A nanobody against an IS110 family transposase

Our target is an IS110 family transposase from Hungatella xylanolytica, possibly just one domain of it. The site we are looking at combines one face of a helix with nearby strand and loop residues.

Here is the target sequence: MKEKNRLPLNAFFVGIDIASRIHVISALDFNQQFFIKMKPVENTQEGAVLLESLIVDVLTANHQFKYVVIGMESTGFYGVHLANFLSSSELLTPFSVRVYCLNPKEVKKLQEILQ

And here is the starting nanobody: QVQLVESGGGLVQAGGSLRLSCAASRSDISLYILGWYRQAPGKQRELVADIFLSGLTYYADSVKGRFTIARDNAKNTAYLQMNSLKPEDTAVYYCNAQPLRPSSDDLWGQGTQVTVSS

Numbering runs sequentially along each chain, with no antibody scheme. Every structure and outcome here is a model prediction, so experiments might tell a different story. Each candidate is made from the best design so far, which I call the working design, and is compared with it.

We begin in CDR2 with Phe52Glu, and its predicted affinity is far lower than that of the starting design. The binder's Phe52 rests against the target's Leu50 and Leu54, whereas the glutamate variant cannot be placed reliably. A charge is probably a poor substitute for a ring beside those leucines, and we drop the swap.

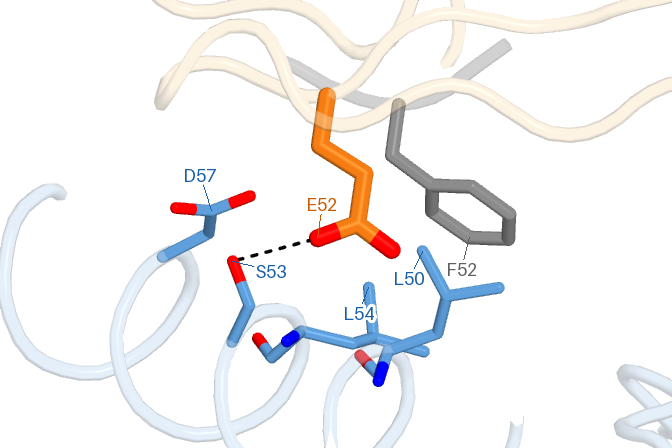
Phe52Glu, with the old side chain in gray, the new one in orange, and target residues Leu50, Ser53, Leu54 and Asp57 in blue. Only one of the repeated predictions is pictured each time, with dashes for its possible hydrogen bonds; the text follows the consensus of the predictions, so the two can differ.

The Phe52Leu candidate is expected to bind far more weakly than the working design. Leucine is nonpolar, like the target leucines it would face, yet no dependable binding arrangement emerges. I infer that the ring's size or flat shape matters too. Phe52 stays.

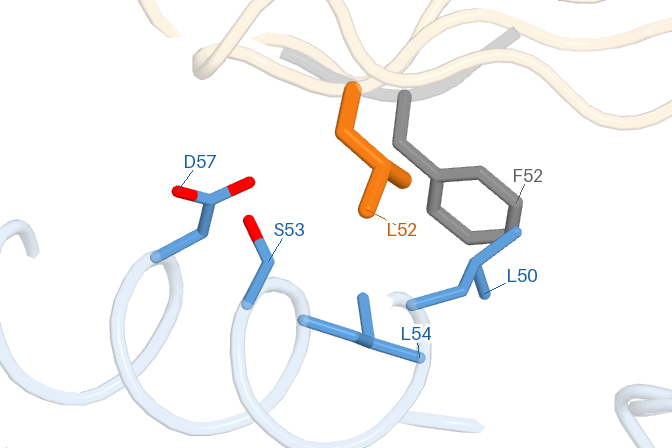
Phe52Leu beside the target's Leu50, Ser53, Leu54 and Asp57.

With Ser54Gly, also in CDR2, the modelled complex holds together less tightly. The binder's Ser54 hydrogen-bonds to the target's Ser53, and with glycine the nanobody's placement is uncertain. Removing the side chain may cost that bond or loosen the loop, and we keep serine.

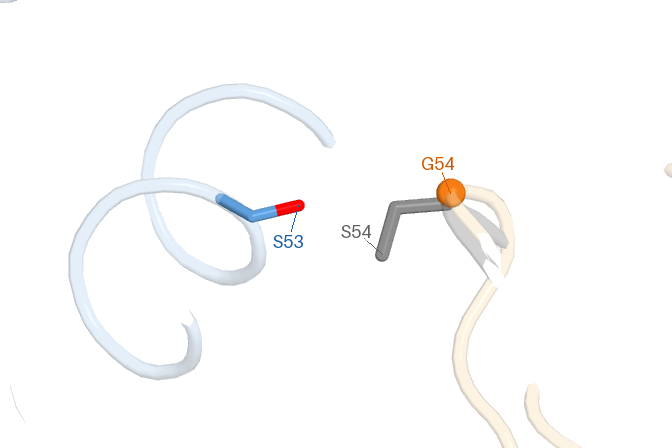
Ser54Gly, laid onto the earlier design's pose, near the target's Ser53.

Moving to CDR3, Pro99Ser gives a higher computed affinity than the working design. Proline and serine both only graze the target's Phe35, so the contacts don't explain the gain. Perhaps the loop sits more comfortably without proline's constraint on the backbone. This candidate becomes the working design.

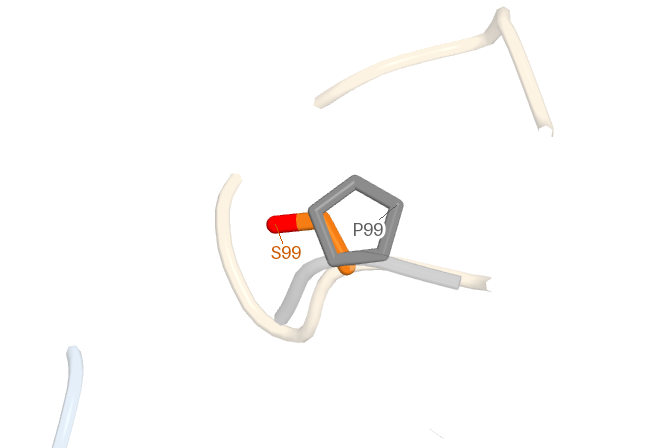
Pro99Ser, with no target residue close enough to be drawn.

Arg101Tyr, further along CDR3, is predicted to bind about on par with the working design. Arginine's hydrogen bond to the backbone of the target's Ala61 gives way to tyrosine lying against that residue, and the binder's Leu100 gains contact with it too. The trade looks roughly even, and we retain arginine.

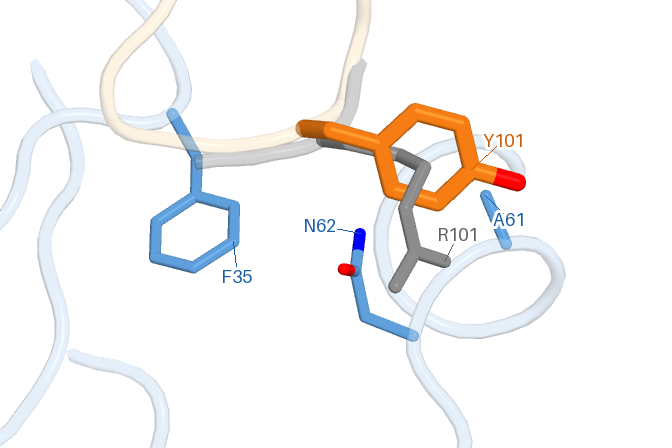
Arg101Tyr with the target's Phe35, Ala61 and Asn62.

Back in CDR2, Ser54Pro makes the modelled complex far less tight. Where serine bonds to the target's Ser53, proline leaves us no trustworthy interface to inspect. It lacks the hydroxyl and restricts the backbone, and either could upset this loop. We set it aside.

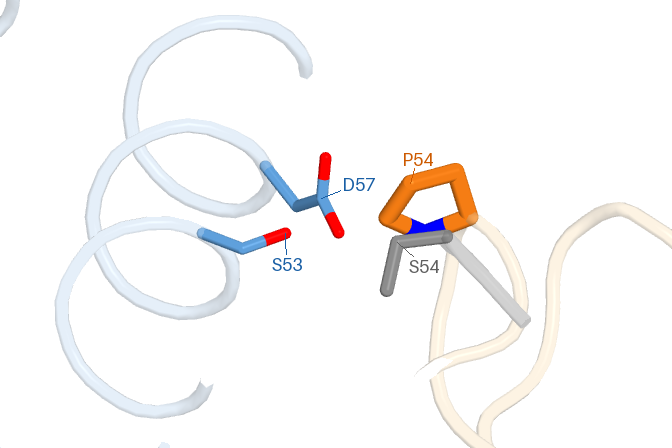
Ser54Pro, laid onto the earlier design's pose, near the target's Ser53 and Asp57.

The CDR2 swap Tyr58Leu lowers the predicted affinity. Tyrosine lies against the target's Ile22, Pro40 and Glu42, while leucine merely brushes the target's Leu50, and the nanobody shifts. Its Phe52 gains contact with the target's Ser53 and Asp57, and its Leu53 gains a backbone hydrogen bond to that aspartate. But its framework Leu47 leaves the target's Pro40, and its Asp50 loses both packing and a salt bridge with the target's Lys39. Apparently the gains don't cover the losses, and tyrosine stays.

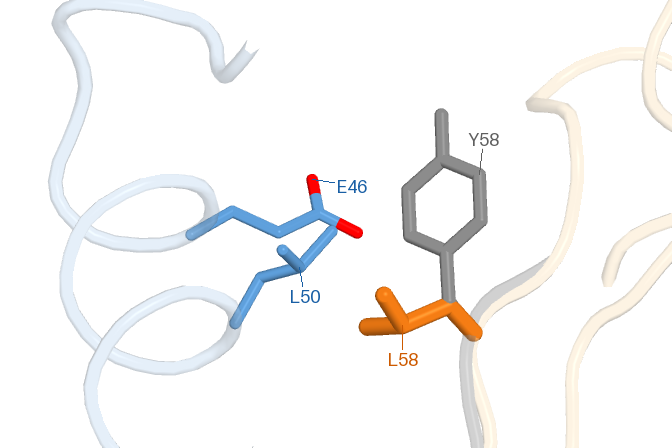
Tyr58Leu, with the old binder laid onto the new pose, beside the target's Glu46 and Leu50.

Ser54His in CDR2 together with Asp105Gln in CDR3 is expected to give much weaker binding. Beforehand, the serine bonds to the target's Ser53 and the aspartate hardly reaches the target's Lys37; afterward, the binding geometry is unresolved. Histidine may be too bulky here, but we can't separate the swaps, and neither is kept.

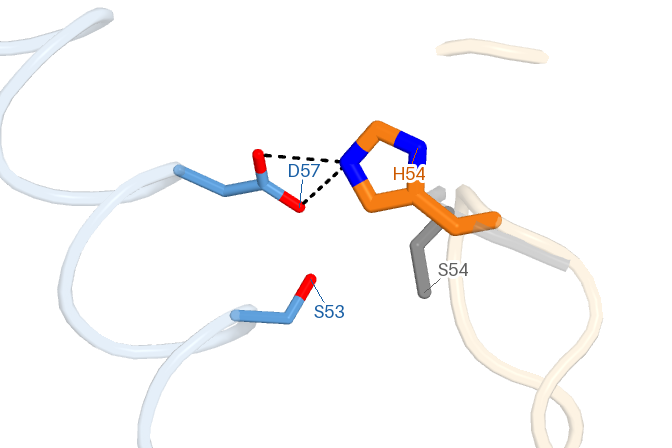
Ser54His near the target's Ser53 and Asp57.

With Asp50Phe in CDR2, the computed complex is far less tight. Aspartate forms a salt bridge with the target's Lys39, and the variant finds no convincing fit. A large nonpolar ring is probably a poor match for this spot beside a lysine. The working design stands.

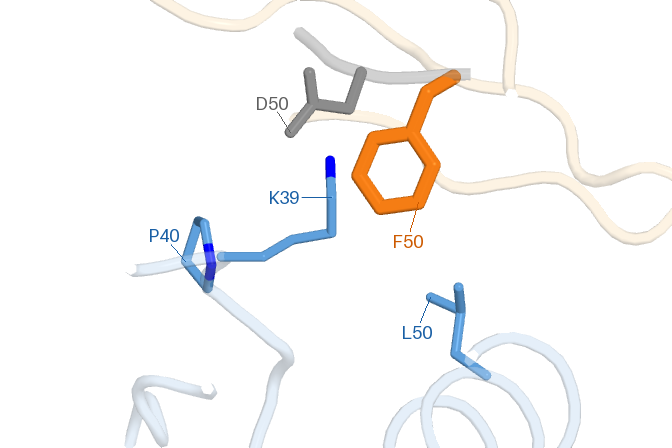
Asp50Phe with the target's Lys39, Pro40 and Leu50.

In CDR3, Leu100Pro has a far lower predicted affinity than the working design. Leucine nestles against the target's Asp57 and Val58, and its backbone hydrogen-bonds to the target's Asn62. With proline, the nanobody has no clear placement. The shorter, rigid residue could sacrifice that packing and bend the backbone out of position, and we keep Leu100.

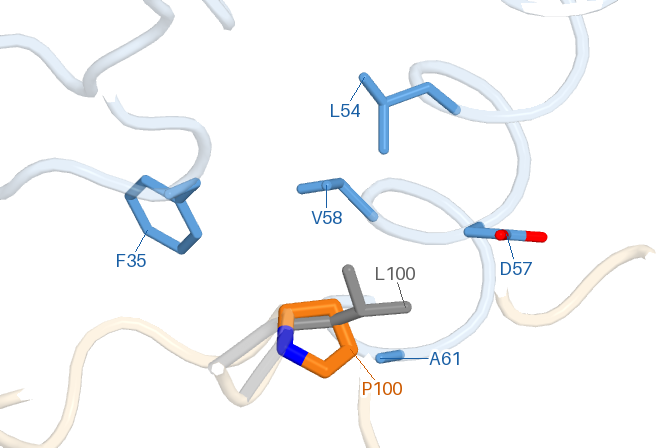
Leu100Pro among the target's Phe35, Leu54, Asp57, Val58 and Ala61.

The CDR2 swap Asp50Gln is expected to give stronger binding than the working design. The salt bridge disappears, and glutamine only skims the target's Lys39. The binder's Leu47 and Tyr58 leave the target's Pro40, and its Ser54 loses the hydrogen bond to the target's Ser53. In exchange, its Ile33 and Phe52 settle against the target's Asp57, and Phe52 also meets the target's Ser53.

My reading is that a neutral, flexible, polar side chain lets the nanobody lean toward the helix while remaining compatible with the lysine, which phenylalanine may not manage. We carry Gln50 forward alongside Ser99.

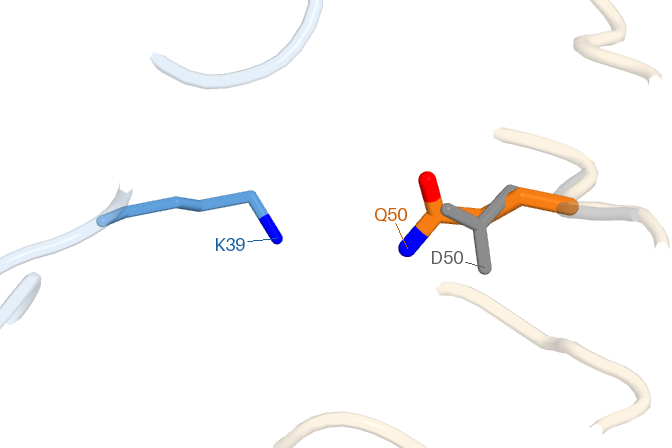
Asp50Gln, with the old binder laid onto the new pose, near the target's Lys39.

On this new background, Phe52Leu makes the modelled complex far less tight. The ring now spans the target's Leu50, Ser53, Leu54 and Asp57, and with leucine we again get no reliable arrangement. Seeing this in both backgrounds strengthens the inference that being nonpolar isn't enough, so phenylalanine remains.

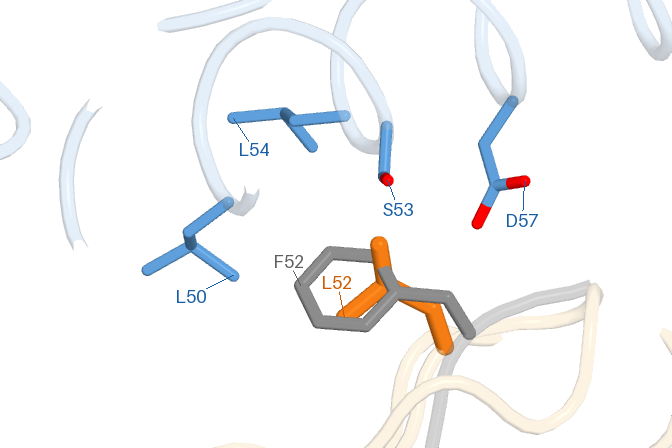
Phe52Leu facing the target's Leu50, Ser53, Leu54 and Asp57.

Ile33Thr in CDR1, paired with Ser103Gly in CDR3, lowers the computed affinity. Isoleucine's packing against the target's Asp57 becomes a hydrogen bond from threonine. Serine has only a glancing contact with the target's Phe34, and glycine makes no lasting contact at all. The new bond may not repay the lost packing, or glycine may slacken the loop. We can't tell which, and we keep neither swap.

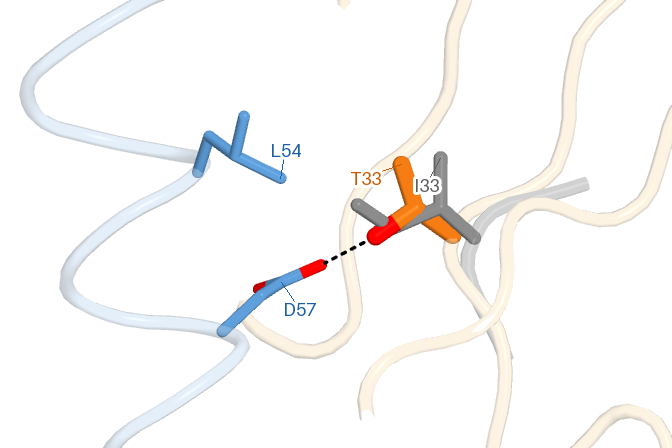
Ile33Thr beside the target's Leu54 and Asp57.

The candidate with Ile33Tyr in CDR1 and Leu56Tyr in CDR2 is predicted to bind far more weakly. Isoleucine sits against the target's Asp57 and leucine against its Val49, but with the tyrosines the interface is uncertain. Either larger side chain might crowd the helix, and we leave both behind.

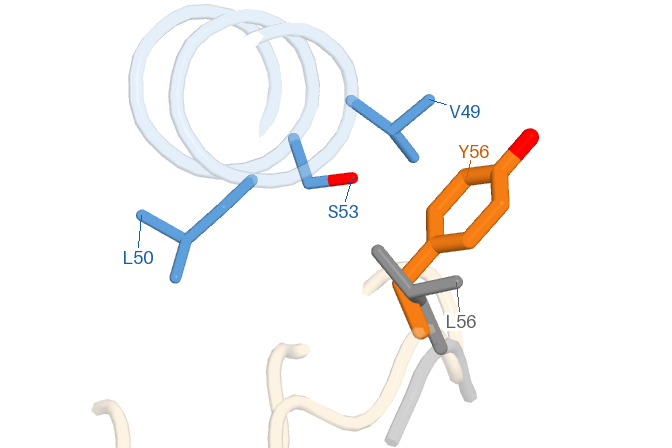
Leu56Tyr with the target's Val49, Leu50 and Ser53.

With Leu53Glu in CDR2 and Gln98Arg in CDR3, the computed complex holds far less tightly. Leucine contacts the target's Asp57 through packing and a backbone hydrogen bond, while glutamine now just reaches the target's Lys39 and Leu54. The variant can't be positioned with any certainty. Each swap could bring like charges together, glutamate near the aspartate and arginine near the lysine, so either may be responsible. Neither goes forward.

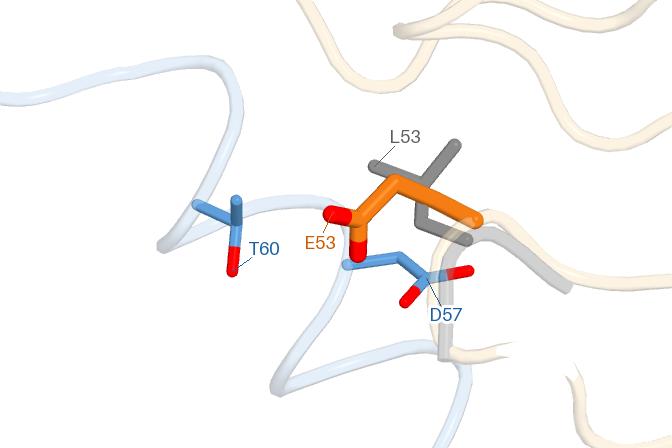
Leu53Glu, laid onto the earlier design's pose, near the target's Asp57 and Thr60.

Phe52Lys in CDR2 has a much lower predicted affinity than the working design. In place of a ring lying across the target's Leu50, Ser53, Leu54 and Asp57, we have no settled interface. Lysine could in principle pair with that aspartate, but it probably can't replace the ring's broad nonpolar surface. We keep Phe52.

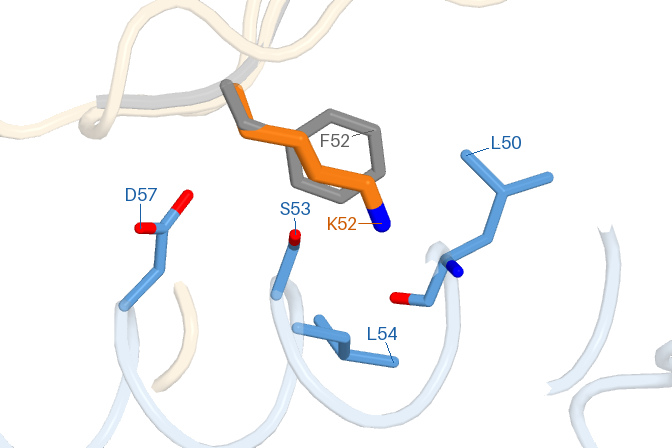
Phe52Lys, laid onto the earlier design's pose, with the target's Leu50, Ser53, Leu54 and Asp57.

Tyr58Asn in CDR2 together with Ser99Ala in CDR3 is expected to give stronger binding than the working design. Tyrosine by now rests on the target's Glu46 and Leu50, and asparagine keeps only the leucine contact. Serine grazes the target's Phe35, while alanine has no consistent partner. These contacts don't account for the gain, and neither swap can take the credit alone. We adopt both.

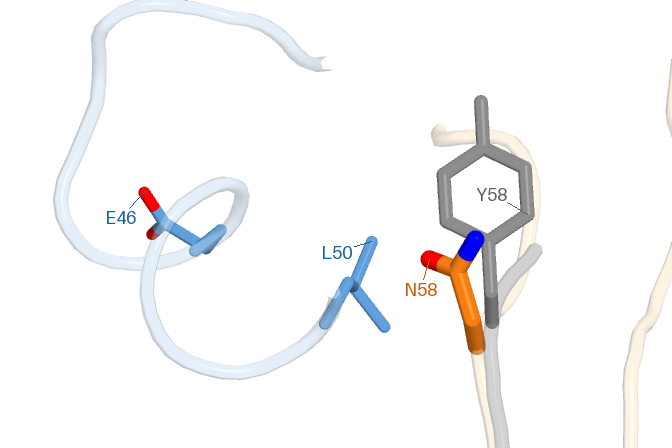
Tyr58Asn beside the target's Glu46 and Leu50.

That candidate is the best design overall, and its predicted binding is far better than that of the starting nanobody. Relative to the start, it carries Asp50Gln, Tyr58Asn and Pro99Ala, the last by way of serine.

Here is its sequence: QVQLVESGGGLVQAGGSLRLSCAASRSDISLYILGWYRQAPGKQRELVAQIFLSGLTNYADSVKGRFTIARDNAKNTAYLQMNSLKPEDTAVYYCNAQALRPSSDDLWGQGTQVTVSS

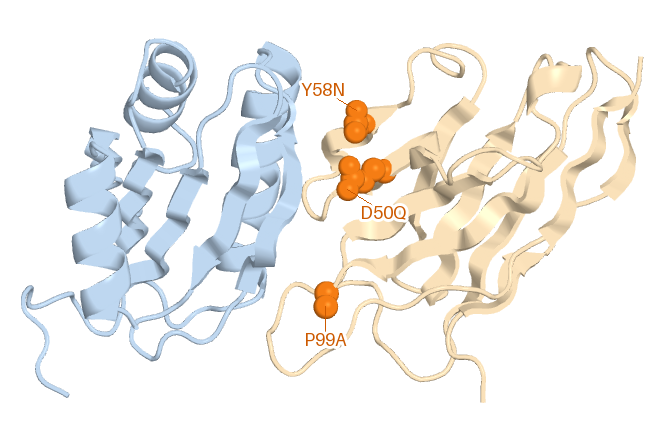
The whole final complex, with the target in pale blue, the binder in pale orange, and the side chains that differ from the start as orange spheres.

So what does this target want from a binder? The predictions favor nonpolar side chains fitted along its helix. At the center is the binder's Phe52, whose ring covers the target's Leu50, Ser53, Leu54 and Asp57. Around it, the binder's Ile33, Leu53 and Leu56 supply medium-sized branched side chains, with Leu53 adding a backbone hydrogen bond. In CDR3, Leu100 lies on the target's Asp57, Val58 and Ala61 and bonds through its backbone to the target's Asn62, while the binder's Pro102 meets the target's Gln33 and Phe35. At binder position 101, arginine and tyrosine serve about equally.

The predictions also favor neutral, polar glutamine at binder position 50, even at the price of a salt bridge, and a small residue in place of proline at 99. Asparagine at 58 is supported only in company with alanine at 99. They argue against leucine or a charge at binder position 52, phenylalanine at 50 and proline at 100. Glycine or proline at 54 and leucine at 58 are disfavored too, at least in the earlier designs where they appear. More tentatively, since these swaps come in pairs, they warn against extra bulk along the helix and against placing like charges beside the target's Asp57 and Lys39.